Designing a minibinder against a Rotaria magnacalcarata GH18 domain-containing protein

This site asks a binder to satisfy an exposed strand edge, cover the partly hydrophobic helix beside it and accommodate nearby acidic side chains. The target is a GH18 domain-containing protein from Rotaria magnacalcarata, and the binder has 84 residues. All structures and binding changes here are computed predictions, not observations.

Target sequence: MATSTIILAYLTAWSVYDSAHYVANIPADKITHINYVFANIGTDGRIALGDSWADTDKPFDGDTWDQPLRGNFNQLIKLKVKYPHVRTLIFIGGWSGSTNFSDAALTDQSLSTFATSCVELVTKYNFDGVDLDP

Starting binder: EAVLEIERDDEDDDGHVRLLRLPSRDGWTLFILRRPDPDSDTVRVLVVRVRRRDDGTLVTRVGRMRVPANETITFDELEAAVQQ

Structure prediction before any mutation:
């Protein structure tokens, strides 16, 4: 039975502009979940990255330009190797997320399209799921 | 034997929809998206089964099931939902 306390931290894409809030500075031994803010739902009903430079491209210390993934996503992958108890979710929220989710949930087919795109993203970048606050 | 407890979302005013990754089995990864059903004591579940091909592309299959709230559901039941 999992009665453990969930201790959720939010990490924003724009944390790359403030080194005190880098992934490396997260007290990972004291939390259970990281909710990464944020991704969007595109007009095609598929999940889309919110800030692709911050998410996948920004070089952090130790990164090289020839590695296949950089940015906060790679830092989160490395953190989970070191702290395997930590779960990561990508968060979809705010006004634009709410509007486009109503369209994505309109039919069984559009919901399946959205869910499949979420699966593709979380599989590609090793997230544990998606959290959406419409 | 992987047992997943499906709970009714008691925070209806919260409105969160979550897609969660489950452990891989037989080369497949399952994802579950729960949607509360305000009109019954069941939870609607969308199950997505994913396999990666050798060329890196993903093959997905989507299944649906309705589960009474607070019931435990097995991995085999989730897999059966995506084979239809």
């Amino acid at each position: 039975m999992a009665t453990s306390t969930i201790i959720l931290a939010y990490l924003t894409a724009w944390s790359v502009y403030d080194s005190a809030h880098y992934v490396a500075n997260i007290p990972a031994d004291k939390i259970t979940h990281i909710n990464y803010v944020f991704a969007n739902i595109g007009t095609d009903g598929r999940i889309a990255l919110g800030d692709s430079w911050a998410d996948t491209d920004k070089p952090f210390d130790g990164d090289t330009w020839d590695q296949p993934l950089r940015g906060n996503f790679n830092q989160l992958i490395k953190l989970k190797v070191k702290y395997p108890h930590v779960r990561t979710l990508i968060f979809i929220g705010g006004w634009s997320g709410s509007t486009n989710f109503s369209d994505a949930a309109l039919t069984d087919q559009s919901l399946s399209t959205f869910a499949t795109s979420c699966v593709e993203l979380v599989t590609k970048y090793n997230f544990d799921g998606v959290d959406l606050d419409p | 034997e992987a047992v997943l407890e499906i709970e009714r979302d008691d925070e209806d005013d919260d409105g969160h929809v979550r897609l969660l990754r489950l452990p891989s089995r037989d080369g497949w990864t399952l994802f579950i998206l729960r949607r509360p059903d305000p009109d019954s004591d069941t939870v609607r579940v969308l199950v997505v089964r994913v396999r990666r091909r050798d060329d890196g592309t993903l093959v997905t299959r989507v299944g649906r099931m309705r589960v009474p709230a607070n019931e435990t559901i097995t991995f085999d039941e989730l897999e059966a939902a995506v084979q239809q």

The binder's first strand pairs with target residues 128–132, while its other strands cover the helix spanning target Asp108 to Thr123. Every substitution is in the binder, and each variant is compared with the working design, the best so far.

(1) The Leu19→Ile, Phe31→Ile, Val48→Phe variant loses to the starting design on predicted affinity. All three original strand residues meet target Val119, with Leu19 also touching Ala115 and Phe31 touching Val122. The variant cannot be placed reliably, which suggests that hydrophobicity is not enough without the matching shape.

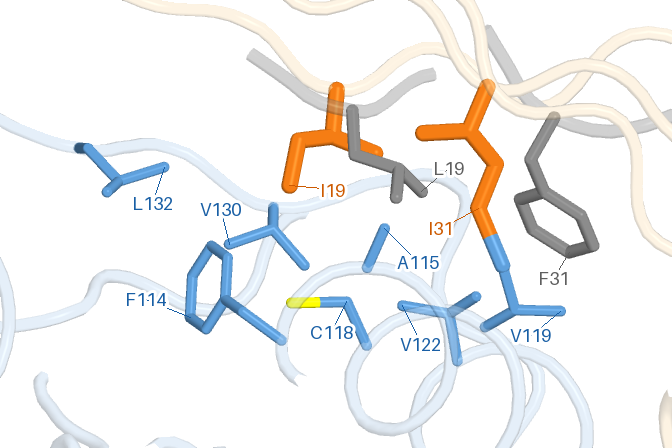
Leu19→Ile and Phe31→Ile near target Ala115, Val119 and Val122, with old side chains gray, new ones orange and target residues blue. Throughout, dashed lines are the polar contacts of just the one model drawn; the text goes by what most predictions agree on, which may be fewer bonds.

(2) With Arg18→Phe, Leu46→Phe and Leu58→Arg, the binder is predicted to hold the target less firmly. Originally, Arg18 forms a salt bridge with target Asp131, Leu46 covers target Leu111, and Leu58 lies against target Glu120 and Thr123. Phenylalanine cannot form that bridge, but the variant's position is too uncertain to assign blame.

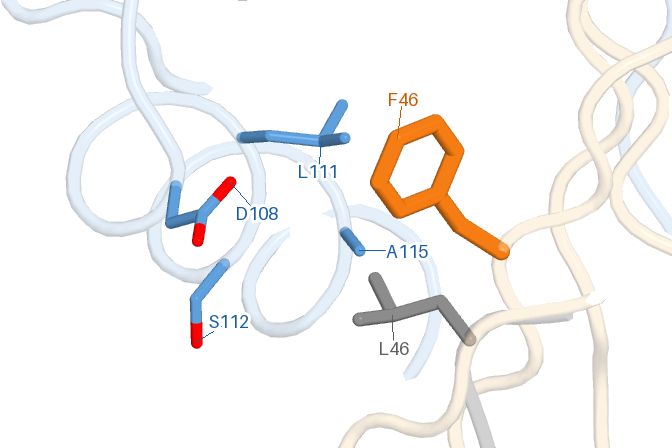
Leu46→Phe near target Asp108, Leu111, Ser112 and Ala115.

(3) Next, Glu7→Asp, Asp10→Ala and Val50→Ala versus the working design: the variant binds far tighter in the model. Neither Glu7 nor Asp10 has a steady contact; Asp7 now grazes target Ile6, while Ala10 stays free. Ala50, on the third strand, largely withdraws from target Val119, while binder Leu58 reaches that valine and Leu19 reaches target Cys118. A smaller side chain may let the sheet settle closer, though no substitution is tested alone. This becomes the working design.

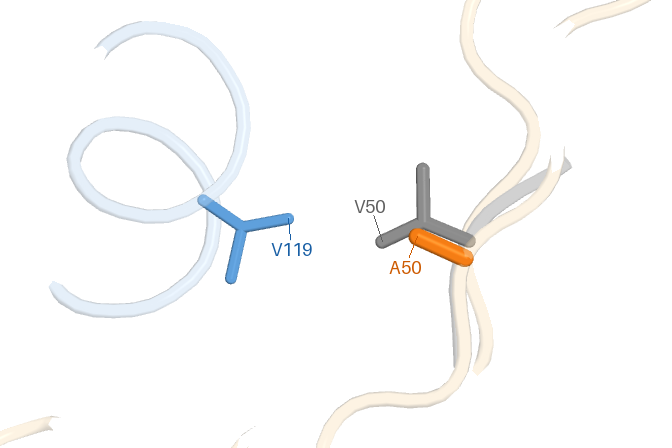
Val50→Ala beside target Val119.

(4) The binder is altered by Leu30→Tyr, Asp39→Asn and Thr72→Leu. Its predicted grip is thereby tightened. None of these positions, on the second strand and in loops, touches the target steadily before or after. Binder Phe31 gains contact with target Thr123, but the contacts do not explain how the substitutions help. All three are carried forward.

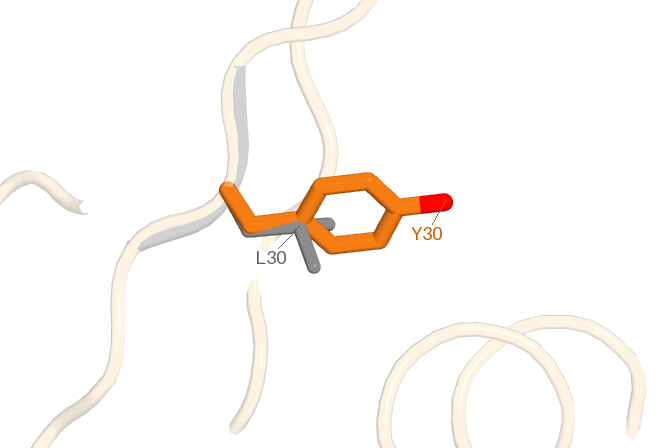
Leu30→Tyr, with no target residue close enough to draw.

(5) Asp7→Tyr, Arg8→Thr and Leu46→Ser render the binder about as potent as before in predicted binding. Tyr7 stays free and Thr8 brushes target Ile6. Ser46 mostly releases target Leu111, which binder Leu33 now covers, perhaps compensating. Binder Leu19 trades target Ala115 for Val122 and Val130, and His16 loses some packing. The working design stays.

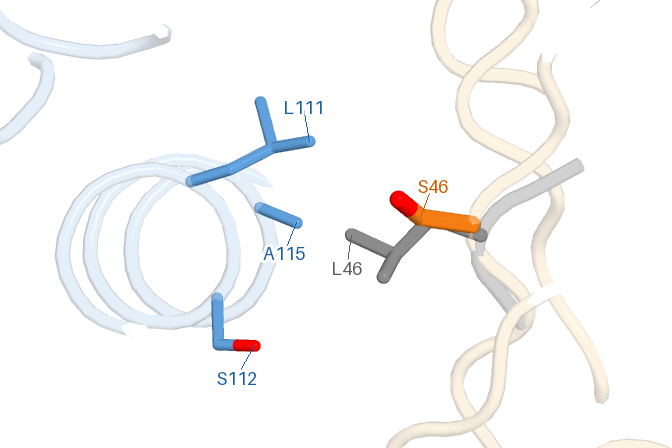
Leu46→Ser near target Leu111, Ser112 and Ala115.

(6) Carrying His16→Ile, Arg18→His and Phe31→Thr, the binder is greatly impaired in predicted binding. In the working design, loop residue His16 hydrogen-bonds to target Asp131, Arg18 pairs with its charge, and Phe31 spans target Val119, Val122 and Thr123. No dependable placement emerges, plausibly because polar pairing and nonpolar cover are reduced together.

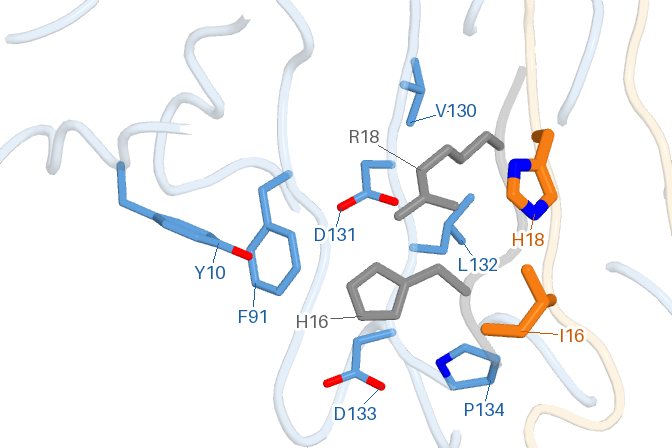
His16→Ile and Arg18→His, laid onto the earlier design's pose, near target Asp131, Leu132 and Asp133.

(7) Against the working design, the Glu11→Trp, His16→Lys, Arg21→Gln variant loses heavily on predicted affinity. Trp11, replacing a free helix residue, reaches target Ile6, His33 and Leu89. However, Lys16 lacks histidine's hydrogen bond to target Asp131. Gln21 keeps its backbone pairing with target Asp128 but loses arginine's hydrogen bonds to the backbone of target Val122 and Phe127. The new packing apparently cannot repay these losses.

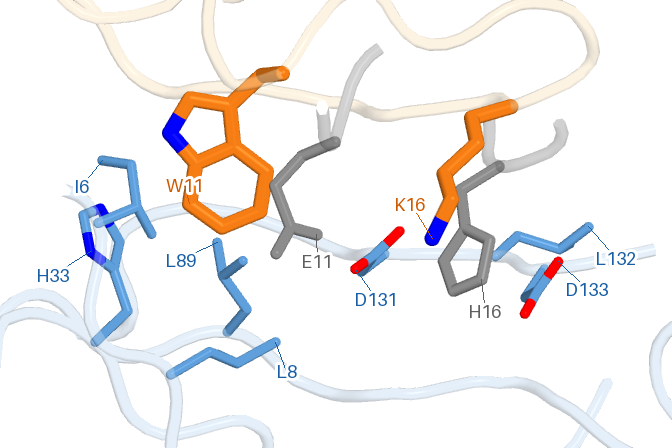
His16→Lys and Glu11→Trp with target Ile6, His33, Leu89 and Asp131.

(8) With Asp9→Phe, Arg52→Tyr and Arg64→Ala, the binder is expected to hold the target about as firmly. Loop position 9, previously free, now meets target Ile6, Leu8, His33 and Leu89. Tyr52 rests against target Thr123 instead of hydrogen-bonding to it. Ala64 gives up target Asp108 and Ser112, but binder Arg44 takes over the Asp108 salt bridge. Gains and losses may cancel, and the variant is not kept.

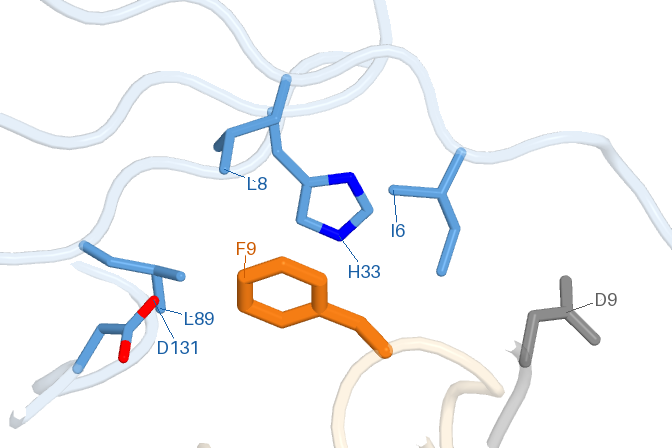
Asp9→Phe, with the old binder laid onto the new pose, near target Ile6, Leu8, His33 and Leu89.

(9) For Gly15→Leu, Arg21→Phe and Arg35→Lys, the model predicts far weaker binding. Gly15 originally skims target Pro134, and Arg35 lies against target Leu111. The variant's position is unresolved. Phenylalanine cannot donate the side-chain hydrogen bonds of Arg21, so this result and the glutamine variant both hint that those bonds matter.

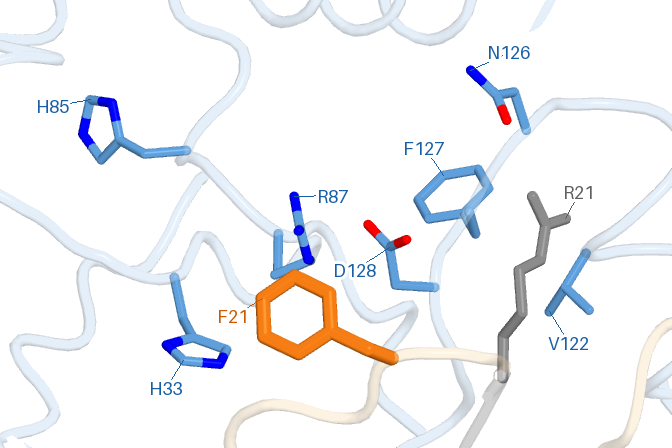
Arg21→Phe, laid onto the earlier design's pose, near target Val122, Asn126, Phe127 and Asp128.

(10) The binder is altered by Asp9→Leu, Leu19→Tyr and Leu33→Val. Its predicted grip is thereby greatly loosened. Asp9 is free and Leu33 only grazes target Leu111 and Ala115, whereas Leu19 nestles among target Ala115, Cys118 and Val119. A long, polar-tipped ring may fit poorly there, though no trustworthy complex is available to check.

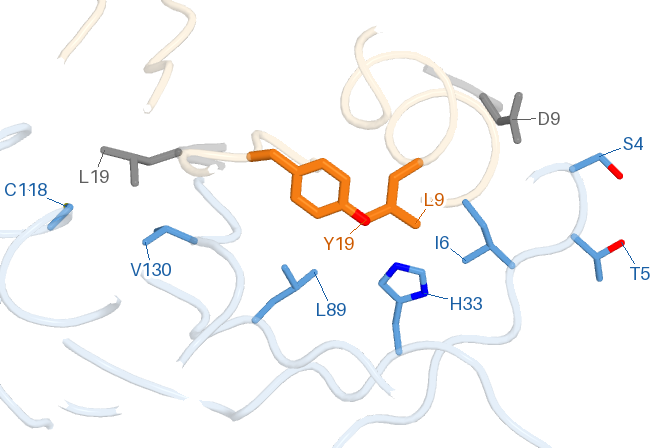
Leu19→Tyr and Asp9→Leu with target Ile6, Leu89, Cys118 and Val130.

(11) His16→Asn, Val17→Ile and Leu19→Ala render the binder far less potent in predicted binding. Val17 normally touches target Phe101, and the backbones of Val17 and Leu19 pair with target Leu132 and Val130. The new arrangement is uncertain. Alanine would leave leucine's space underfilled, and asparagine may not reproduce the contacts of His16.

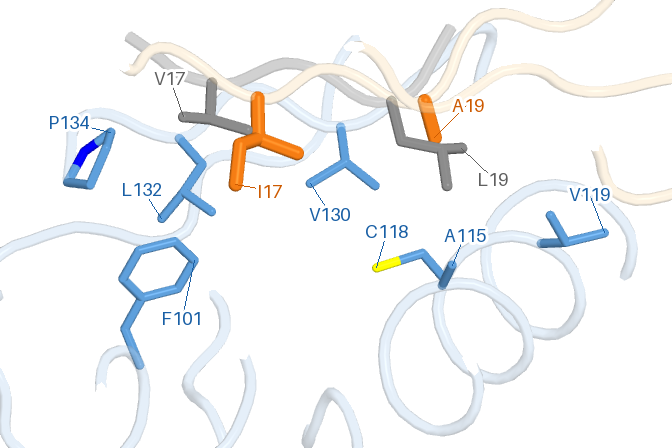
Val17→Ile and Leu19→Ala near target Phe101, Ala115, Val119 and Leu132.

(12) Carrying Asp7→Asn, Leu19→Trp and Phe31→Ala, the binder is severely impaired in modelled binding. Asp7 has no steady contact to lose, but the other substitutions redistribute bulk around target Val119. The model finds no convincing fit, suggesting that a larger ring at position 19 cannot replace the one removed at 31.

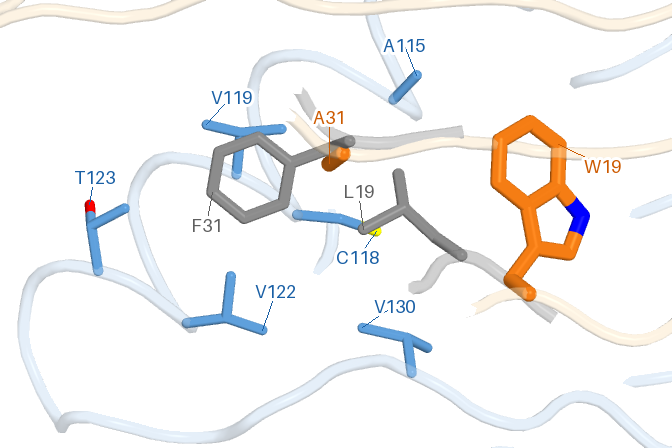
Leu19→Trp and Phe31→Ala, laid onto the earlier design's pose, near target Cys118, Val119 and Val122.

(13) The Arg18→Ile, Leu20→Tyr, Leu33→Lys variant loses by a wide margin on predicted affinity. Leu20 originally brushes target Leu89, Asp128 and Gly129. Isoleucine removes the charge paired with target Asp131, and lysine brings a charge near nonpolar target Leu111 and Ala115. Either could hurt, but the new contacts cannot be established.

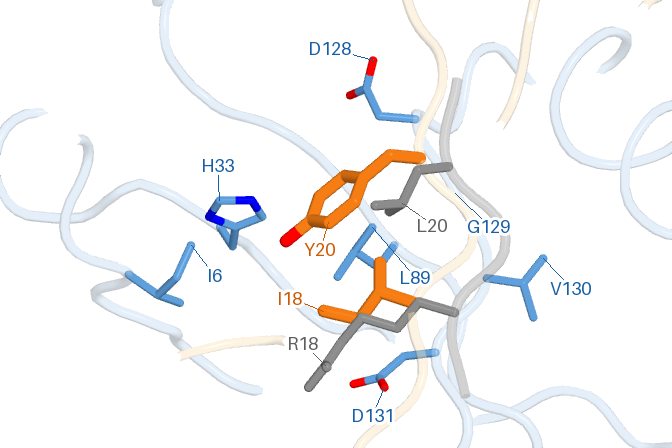
Arg18→Ile and Leu20→Tyr near target Leu89, Gly129 and Asp131.

(14) With Asp9→Ser, His16→Arg and Arg35→Trp, the binder is predicted to hold the target less firmly. Position 9 remains free, and Trp35 adds target Phe101 to its Leu111 contact. Arg16 forms a salt bridge with target Asp131 but loses histidine's packing along Asp131, Leu132 and Asp133. Fit may matter more than charge here.

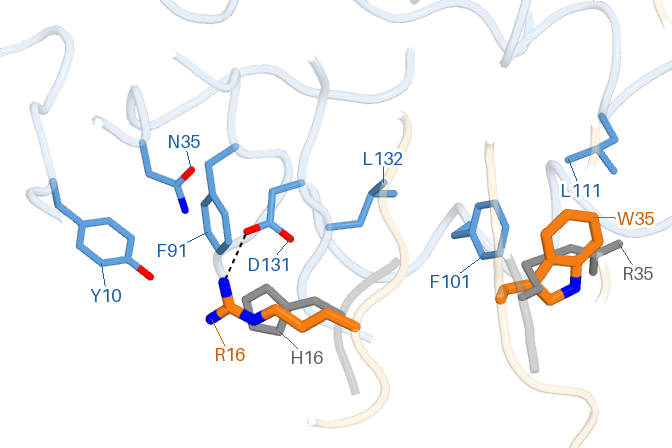
His16→Arg and Arg35→Trp with target Phe101, Leu111, Asp131 and Leu132.

(15) Next, Ile6→Thr, Val48→Leu and Val62→Asn versus the working design: they bind about the same in the model. Binder position 6 stays free. Leu48 keeps target Val119 and adds Ala115, while Asn62 only skims target Ser112, which valine covers, and Thr116. These modest changes appear tolerable but are not retained.

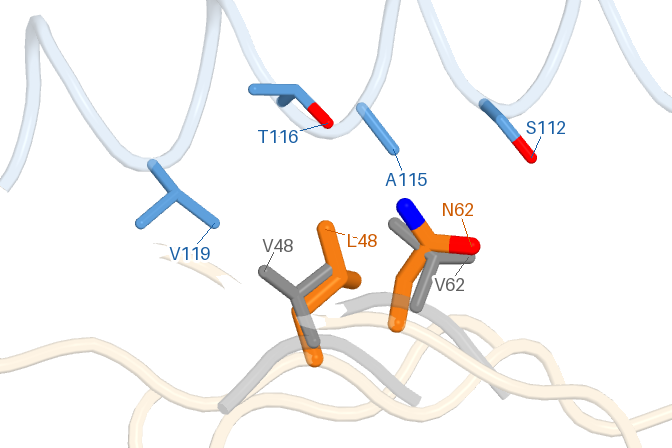
Val48→Leu and Val62→Asn along target Ser112, Ala115, Thr116 and Val119.

(16) The binder is altered by Leu19→Ile, Leu20→Met and Arg35→His. Its predicted grip is thereby loosened. Ile19 keeps its backbone pairing but loses target Val119, perhaps because it branches closer to the backbone. Met20 meets target Leu89 more fully, His35 exchanges target Leu111 for Phe101, and binder Arg64 loses its hydrogen bond to the backbone of target Asp108.

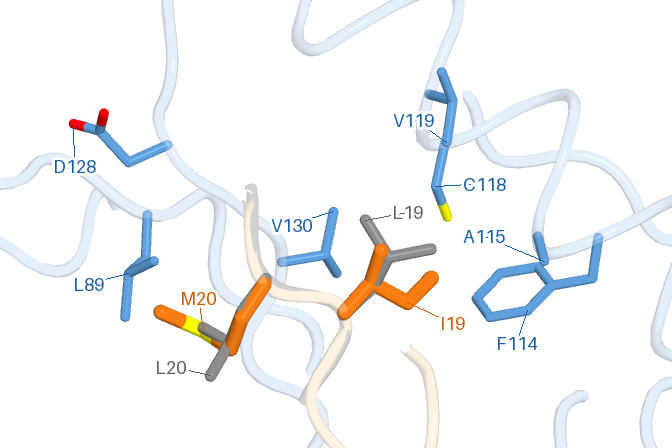
Leu19→Ile and Leu20→Met near target Leu89, Ala115, Cys118 and Val119.

The best design overall is variant 4, carrying Glu7→Asp, Asp10→Ala, Leu30→Tyr, Asp39→Asn, Val50→Ala and Thr72→Leu. It is predicted to bind far better than the start, with a confidently modelled interface.

Final binder: EAVLEIDRDAEDDDGHVRLLRLPSRDGWTYFILRRPDPNSDTVRVLVVRARRRDDGTLVTRVGRMRVPANELITFDELEAAVQQ

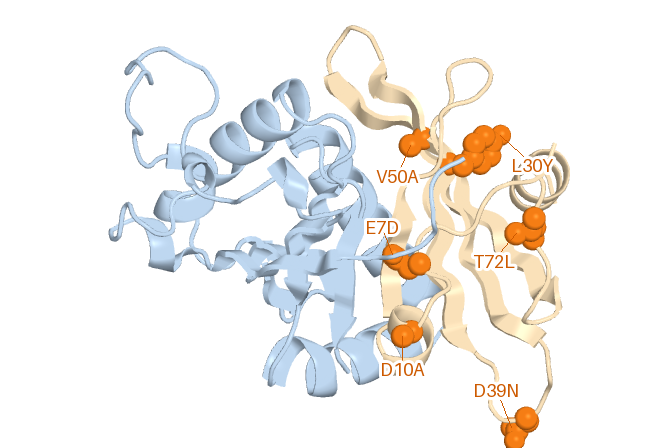
The final complex, with the target pale blue, the binder pale orange and side chains that differ from the start as orange spheres.

The predictions favor a binder that pairs its backbone with target Asp128, Val130 and Leu132 and fits nonpolar side chains around target Val119. That means leucine at binder position 19, phenylalanine at 31, valine or leucine at 48 and possibly a small residue at 50. On the polar side, they favor His16 and Arg18 at target Asp131, and Arg21 donating hydrogen bonds to the target backbone. Binder positions 46, 52, 62 and 64 look more flexible, sometimes with neighbors filling in. Since substitutions always come in groups, these preferences are inferences. The predictions argue against reshaping Leu19, shrinking Phe31, putting charge at position 33 or trading the polar anchors for extra hydrophobic contact.